The target is an AraC-type DNA-binding protein from Actinomycetes.

Target sequence: MAARPEAVADGADETALDLLRALLTGGAPPLFAAKDYIDRHLGDHELSPARVAAVVGMSARHLGRLFAAEGDTPGRYVLRRRLARARRELADPATRHRTIADIAHRWGFASHAHFTRVFRAEYGHPPTDLR

Starting nanobody, numbered sequentially along the chain: QVQLQESGGGLVQPGGSLRLSCAASGTDFSLIDVGWYRQAPGKERELVASIDYLGSTYYAESVEGRFTISRDNVKNTLYLQMNSLKPEDTAMYYCRDRIKGSWGQGTQVTVSS

In silico complex, binder last:
């Protein structure tokens, strides 16, 4: 893939270069690549914005700007996705044998207490209501 | 509810530095997405910098490379290190819990020769 020379990037052509870059990488915009990586690694306790940025080939600062264009942040996206996966598992009868603490840990939360607080903040009720 | 208290503002010459602090109480600080905003006279508040729960940071273009946001979850304190200050950085600075929408009282930064 050809790198864009900095002298050519005078702002007016940034959109065209972004589209060309997406075409050369198989059509996936850079933000989609970051979200896809995040979604595949939600259970990784070492997941970090810096690692996501490195994997998708950009700086952490640029990654932050891409998310900010949608009114979001990398960490807020990760938290929301982890909570959604945990919520789905809590509500699924097939996984009722798993404790709330185990489900929280599976989806990357370091403690049951932390998980309960952020879950309640997001959904307006405790995780136990789904059991 | 979150209680926020800004400090560290003052009068400084152009090119100088200041470190703002925001002490938080009433919440688990590690859970909040926090930011620094500023409001110059006659202007709307603008986001200057923020840090989310995984440590991802954002900076307004006007301060990029000069300001650094950081967080100490043991002390429940948010910091803004401001270097290479310019007269246009003069404003009332506020910290804010972006999840719960609480505002602090503000601390004045004045950059003047």
């Amino acid at each position: 893939m050809a790198a864009r020379p900095e002298a050519v990037a005078d702002g007016a052509d940034e959109t065209a270069l972004d589209l060309l870059r997406a075409l050369l990488t198989g059509g996936a915009p850079p933000l989609f690549a970051a979200k896809d990586y995040i979604d595949r690694h939600l259970g990784d306790h070492e997941l970090s914005p810096a690692r996501v940025a490195a994997v998708v080939g950009m700086s952490a600062r640029h990654l932050g700007r891409l998310f900010a264009a949608e009114g979001d942040t990398p960490g807020r996206y990760v938290l929301r996705r982890r909570l959604a996966r945990a919520r789905r598992e809590l509500a699924d009868p097939a996984t009722r044998h798993r404790t709330i603490a185990d489900i929280a840990h599976r989806w990357g939360f370091a403690s049951h207490a932390h998980f309960t607080r952020v879950f309640r903040a997001e959904y307006g009720h405790p995780p136990t209501d789904l059991r | 509810q979150v209680q926020l208290q800004e400090s560290g503002g003052g009068l400084v010459q152009p090119g100088g530095s200041l470190r703002l602090s925001c002490a938080a109480s009433g919440t688990d600080f590690s859970l909040i997405d926090v930011g620094w905003y500023r409001q110059a006279p006659g202007k709307e508040r603008e986001l200057v910098a923020s840090i989310d729960y995984l440590g991802s940071t954002y900076y307004a273009e006007s301060v990029e490379g000069r300001f650094t946001i950081s967080r100490d979850n043991v002390k429940n304190t948010l910091y803004l290190q401001m270097n290479s200050l310019k007269p246009e950085d003069t404003a009332m600075y506020y910290c804010r819990d972006r999840i719960k929408g609480s505002w602090g009282q503000g601390t004045q930064v004045t950059v003047s020769s």

All structures and outcomes described here come from computation, and none has been measured experimentally.

## Variant 1: L31->Y and S56->T

In the binder's CDR1, L31 rests against target H114, R117 and V118, while S56 in CDR2 lies against target P49 and P74. With L31->Y and S56->T, predicted binding is reduced, so the starting design stays. The variant has no reliable pose from which to read contacts. Both edits add bulk at the interface, so crowding is plausible, but either could be responsible.

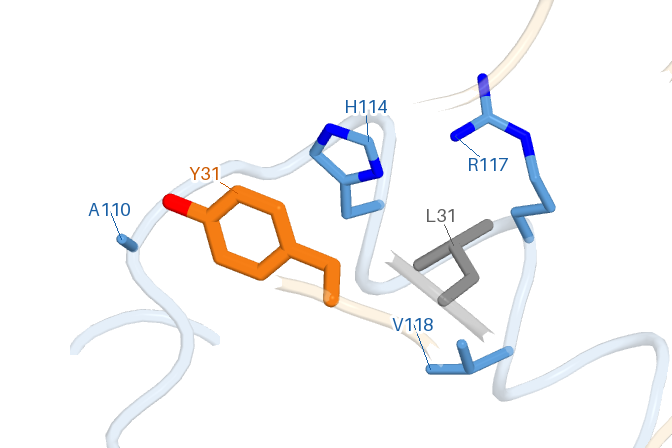
The L31->Y edit beside target H114, R117 and V118, with the old side chain in gray, the new one in orange and target residues in blue. In every panel, a dashed line is a polar contact in that particular model; the text follows the consensus of the predictions, so the two can differ.

## Variant 2: Y59->R

Y59->R puts a positive charge at a CDR2 position that has no consistent contact with the target. This single edit reduces predicted binding and is dropped. The binder can no longer be placed with confidence. In the earlier pose the arginine would lie near target R61, which suggests repulsion, though the tyrosine may also support the nanobody's own structure.

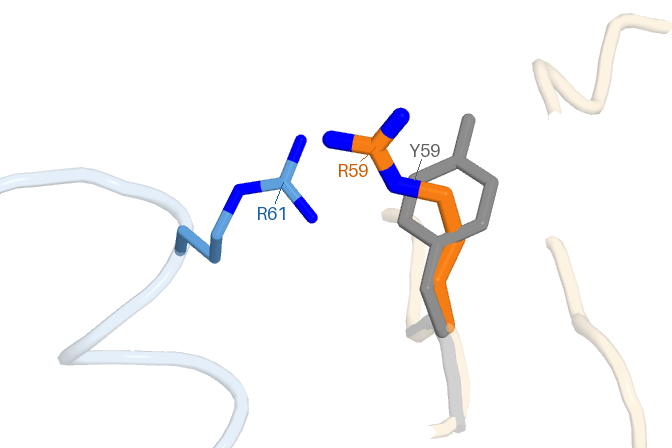
Y59->R near target R61, with the variant laid onto the earlier design's pose.

## Variant 3: Y58->K and Y59->N

Y58->K and Y59->N replace two adjacent CDR2 tyrosines, neither of which steadily touches the target. Predicted binding is reduced relative to the starting design, which remains the best so far. No dependable pose emerges. A lysine may be unwelcome near target R61, or the loss of two rings may unsettle this stretch of the binder.

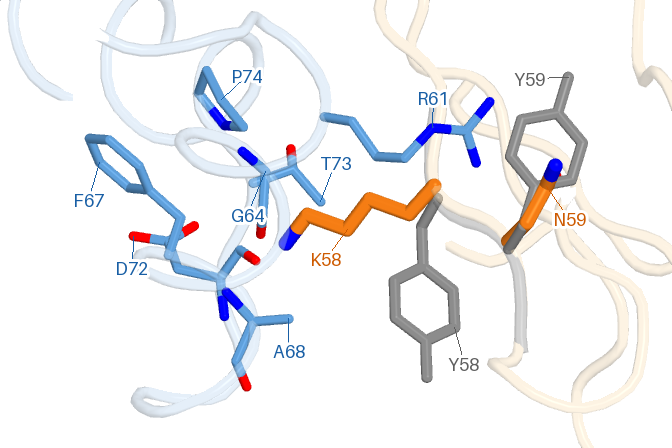
Y58->K and Y59->N superimposed on the earlier pose, with target R61, G64, A68 and P74.

## Variant 4: L31->P and Y58->F

L31->P removes the leucine that lies on target H114, R117 and V118, and Y58->F takes the hydroxyl off a tyrosine with no regular partner. Together they improve predicted binding, and both are carried forward.

Binder P31 makes no lasting contact, but F58 now sits against target A68. Elsewhere, binder I32 settles on target L79 and binder D33 on target R76, while binder E64 loses its salt bridge to target R65. Proline may reshape CDR1 to bring its neighbors in, and a less polar ring may suit the alanine. The two contributions cannot be separated.

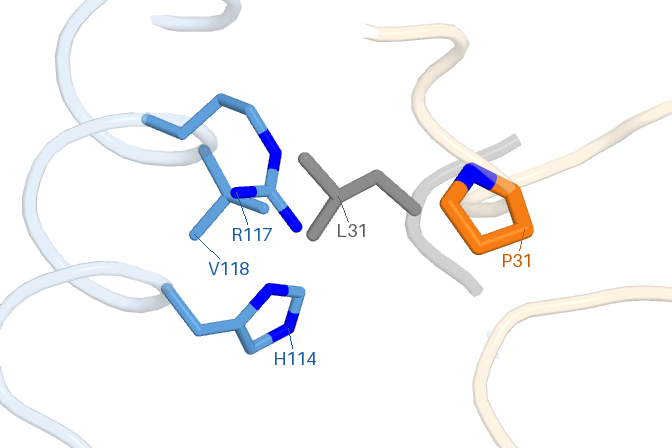
L31->P with target H114, R117 and V118.

## Variant 5: I99->L and K100->R

In CDR3, I99 only grazes target R76 and A121, and K100 has no stable contact. The conservative pair I99->L and K100->R gives improved predicted binding and becomes part of the best design so far.

L99 now packs against target A121, while R100 just brushes target R117 and A121. Binder I32 shifts from target L79 to H114, and binder D33 and E64 lose their packing against target R76 and R61, respectively. Leucine branches farther from the backbone than isoleucine and may fit this helix surface better, although the arginine could also contribute.

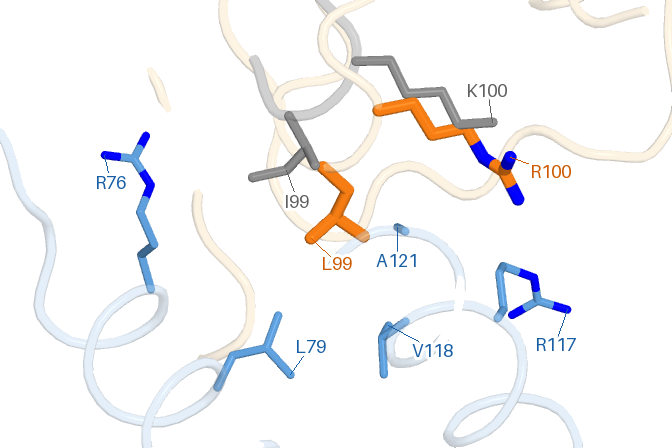
I99->L and K100->R with target R76, R117, V118 and A121.

## Variant 6: S30->D and F58->L

At this stage binder S30 leans on target R117, and binder F58 no longer holds a steady contact. The edits are S30->D and F58->L. Predicted binding improves, and both are kept.

D30 forms a salt bridge with target R117, and L58 lies against target R65 and A68. Either could explain the gain. A carboxylate complements the arginine's charge, while leucine suits a patch made of an alanine methyl group and the aliphatic stem of an arginine.

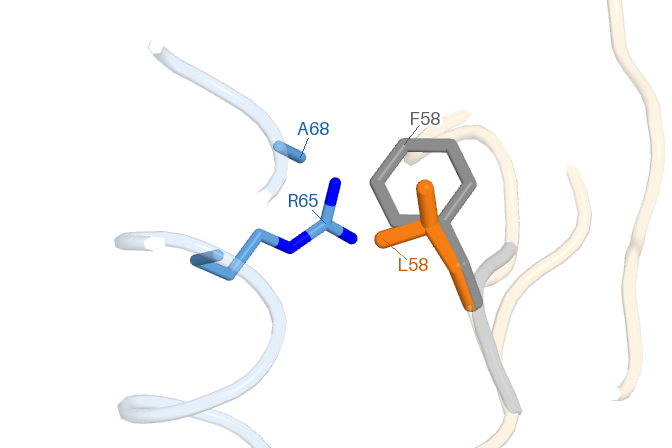
F58->L beside target R65 and A68.

## Variant 7: L54->H and R98->Q

Binder L54, in CDR2, nestles against target P49, G75 and V78, while R98 in CDR3 sits close to the like charge of target R76. After L54->H and R98->Q, predicted binding is greatly reduced, and neither edit is retained.

The pose is too uncertain to interpret. Removing a repulsion ought to help, so suspicion falls on placing a polar histidine against a nonpolar patch, but R98 may have a role that its contacts do not show.

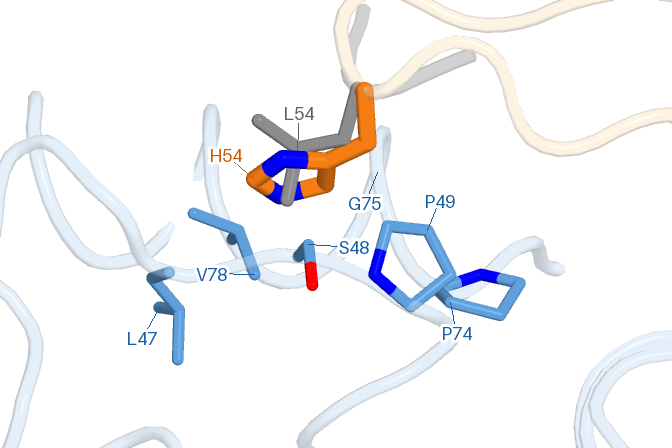
L54->H laid onto the earlier pose, among target P49, G75 and V78.

## Variant 8: L54->F and R100->I

L54->F offers target P49, G75 and V78 a larger hydrophobic group, and R100->I replaces an arginine that only skims target R117 and A121. The result is a large reduction in predicted binding, so the best design so far stands.

F54 keeps the leucine's partners and also reaches target L47, S48, V52 and P74, while I100 has no persistent contact. Touching more residues need not mean fitting better. The ring may be too large for the site, or losing R100 may cost more than its light contacts suggest.

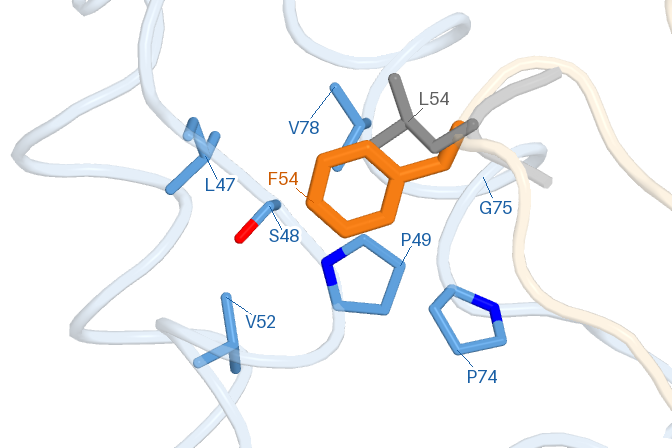
L54->F with target L47, S48, P49, V52, P74, G75 and V78.

## Variant 9: F29->K

F29->K changes a CDR1 residue that has no regular contact with the target. Predicted binding is improved, and the lysine is carried forward.

K29 finds no partner on the target either, but its neighbor D28 gains a salt bridge to target R120. Since this edit comes alone, the gain belongs to it. The effect is probably indirect, with the loop adjusting so that the aspartate is better presented.

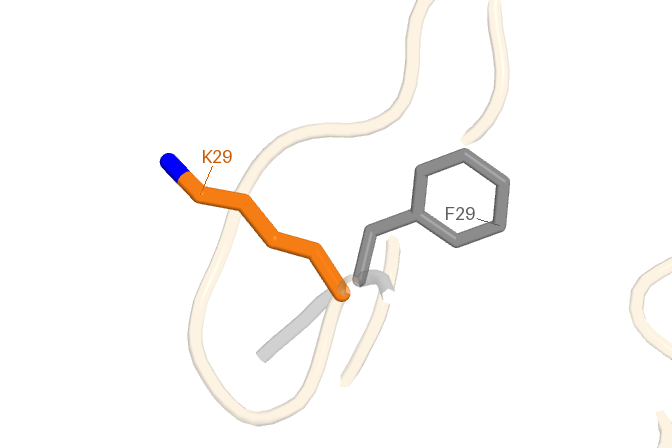
F29->K, with no target residue close enough to be drawn.

## Variant 10: L54->P and Y59->F

L54->P replaces the leucine on target P49, G75 and V78. It comes with Y59->F, at a binder residue whose backbone now hydrogen bonds to target R65. Predicted binding is sharply reduced, and the pair is discarded.

No trustworthy pose remains. Phenylalanine could in principle make the same backbone bond, so proline is the likelier cause, since it shortens the hydrophobic reach and constrains the CDR2 turn.

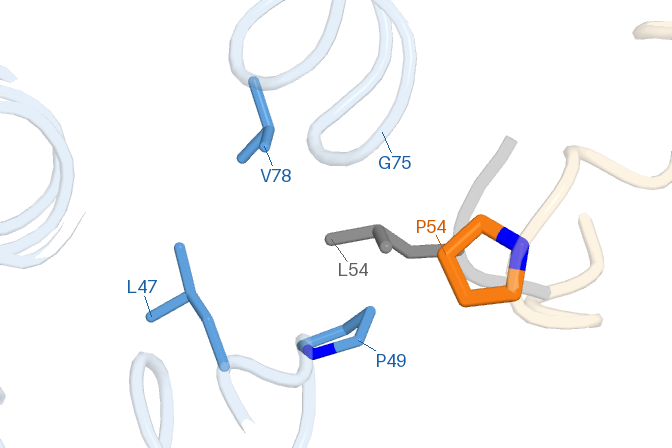
L54->P overlaid on the earlier pose, with target L47, P49, G75 and V78.

## Variant 11: D52->E

Binder D52 lies against target T73 and G75, hydrogen bonding to the threonine and to the glycine's backbone. D52->E keeps the charge and adds one methylene. That alone greatly reduces predicted binding, so the aspartate stays.

The variant cannot be positioned reliably. Negative charge is evidently not enough here, and the hydrogen bonds probably require the carboxylate to sit at the distance that aspartate provides.

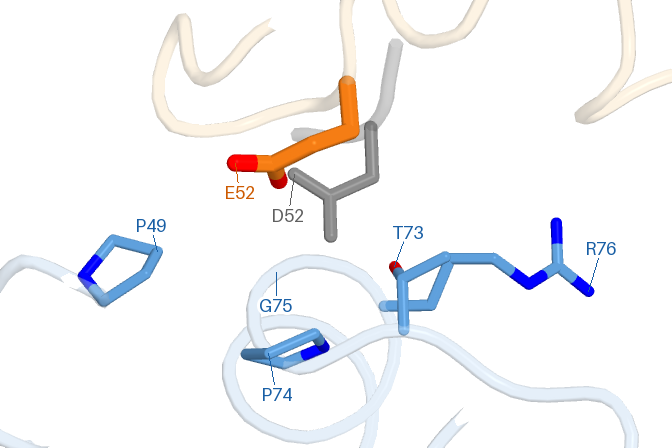
D52->E with target T73, P74, G75 and R76.

## Variant 12: Y53->F and L58->F

Binder Y53 covers target G75, V78 and L79 and hydrogen bonds to target R82, while binder L58 rests on target R65 and A68. Y53->F with L58->F leaves predicted binding reduced, and neither is adopted.

F53 touches target G75, L79, F109 and H114 but has no hydroxyl for R82. F58 keeps the same partners as the leucine. The missing hydrogen bond is the most visible explanation, though the ring at 58 may also fit less well.

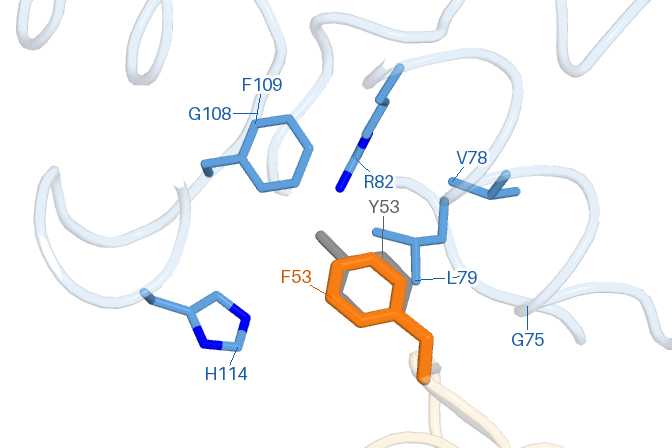
Y53->F among target G75, L79, R82, F109 and H114.

## Variant 13: D30->Y and S56->Y

D30->Y replaces the aspartate paired with target R117, and S56->Y enlarges the serine on target P49 and P74. Against the best design so far, predicted binding is much reduced, and both edits are set aside.

Y30 lies on target H114 with no salt bridge, and Y56 adds target G64 to the two prolines. Binder D28 also loses its bridge to target R120, and binder L58 comes off target A68. The new aromatic contacts apparently cannot repay the loss of the CDR1 charge pairs.

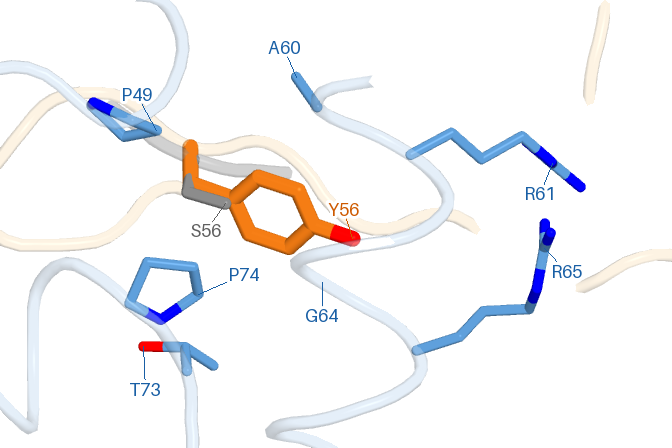
S56->Y with target P49, G64 and P74.

## Variant 14: L58->Y and L99->I

Binder L58 contacts target R65 and A68, and binder L99 now rests on both V118 and A121 of the target. L58->Y and L99->I return both to their starting residues. Predicted binding is strongly reduced, so the leucines remain.

Y58 touches only target A68, I99 makes glancing contact with target L79 and A121, and the bridge from binder D28 to target R120 disappears. This supports the idea that leucine's shape suits these helix surfaces, without showing which position matters more.

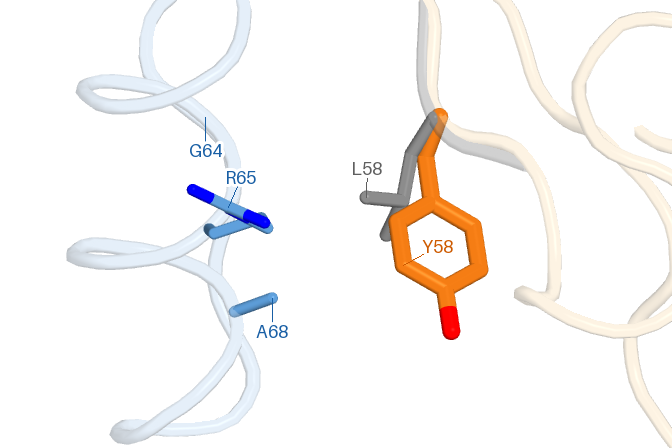
L58->Y beside target G64, R65 and A68.

## Variant 15: S56->V and R98->E

S56->V puts a branched side chain where serine meets target P49 and P74, and R98->E reverses the positive charge near target R76. The combination reduces predicted binding and is not kept.

V56 touches the same prolines, while E98 scarcely reaches target R76 and forms no salt bridge. These contacts do not explain the loss. A preference for a small residue at 56 would fit the threonine and tyrosine variants too, but each came with a second edit.

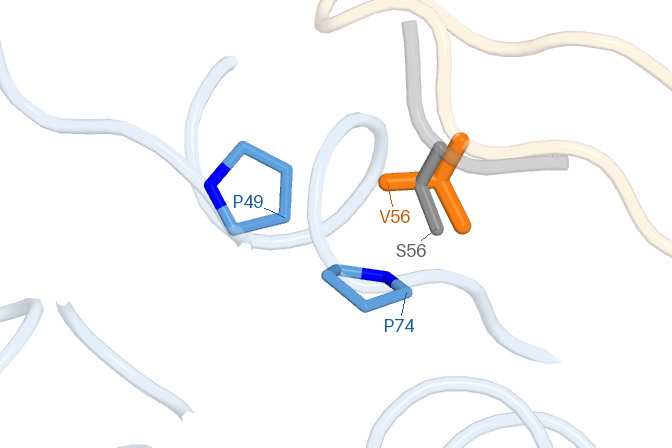
S56->V against target P49 and P74.

## Variant 16: D52->L and L54->R

D52->L removes the carboxylate that hydrogen bonds to target T73 and G75, and L54->R puts a charge where leucine meets target P49, G75 and V78. Predicted binding is reduced by a wide margin, and the edits are dropped.

There is no convincing pose. Both edits look chemically mismatched, since a leucine side chain cannot accept hydrogen bonds and arginine would bring positive charge to a nonpolar patch on an already basic surface.

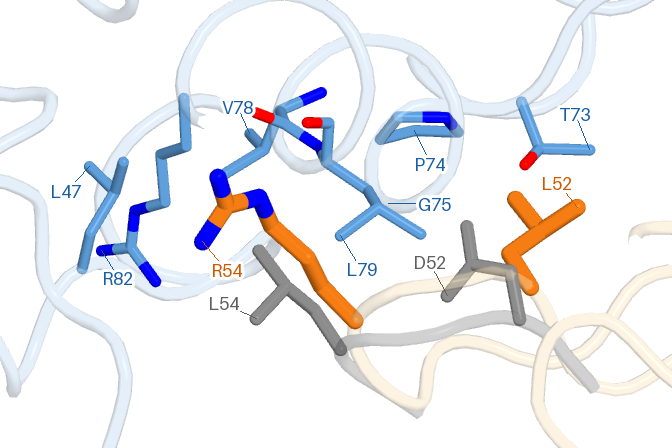
D52->L and L54->R placed on the earlier pose, with target T73, G75, V78 and R82.

## The best design and what the target wants

The best design overall is variant 9, whose predicted binding is greatly improved over the start and whose interface is modelled with confidence. It carries F29->K, S30->D, L31->P, Y58->L, I99->L and K100->R.

Final sequence: QVQLQESGGGLVQPGGSLRLSCAASGTDKDPIDVGWYRQAPGKERELVASIDYLGSTLYAESVEGRFTISRDNVKNTLYLQMNSLKPEDTAMYYCRDRLRGSWGQGTQVTVSS

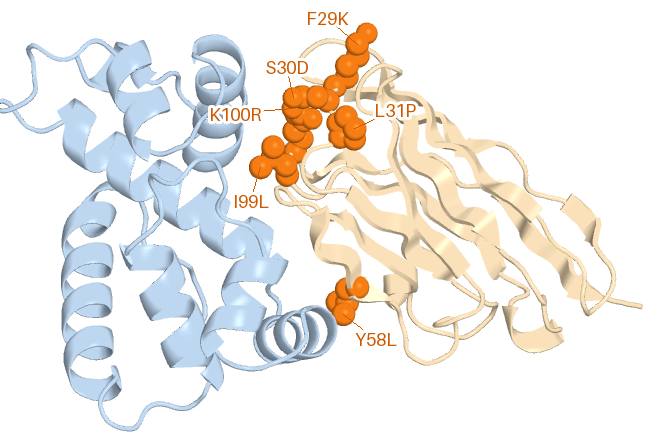
The whole final complex, with the target in pale blue, the binder in pale orange and the side chains that differ from the start as orange spheres.

The predictions favor keeping the binder's CDR2 core as it began. That means a short carboxylate at 52 for target T73 and the G75 backbone, a tyrosine at 53 that reaches target R82, and a leucine at 54 on target P49, G75 and V78. A small serine at 56 appears to suit target P49 and P74. Of these positions, only 52 is tested by an edit made alone.

Around that core, the predictions favor acidic residues facing the target's arginines: binder D28 with R120, D30 with R117, D33 with R76, and E64 with R61 and R65. They also favor leucine at binder 58, against target R65 and A68, and at binder 99, against target V118 and A121. Binder K29, and possibly P31, seems to help by arranging CDR1 without contacting the target.

The changes to avoid, on these predictions, are lengthening binder D52 and placing arginine at 59. Paired edits also argue against aromatic, charged or proline residues at 54, extra bulk at 56, and trading the salt bridge at 30 for a ring. Binder R98 and R100 remain near like charges on the target, yet no variant that replaces either one improves predicted binding, so charge matching appears to pay only where the side chain can reach its partner.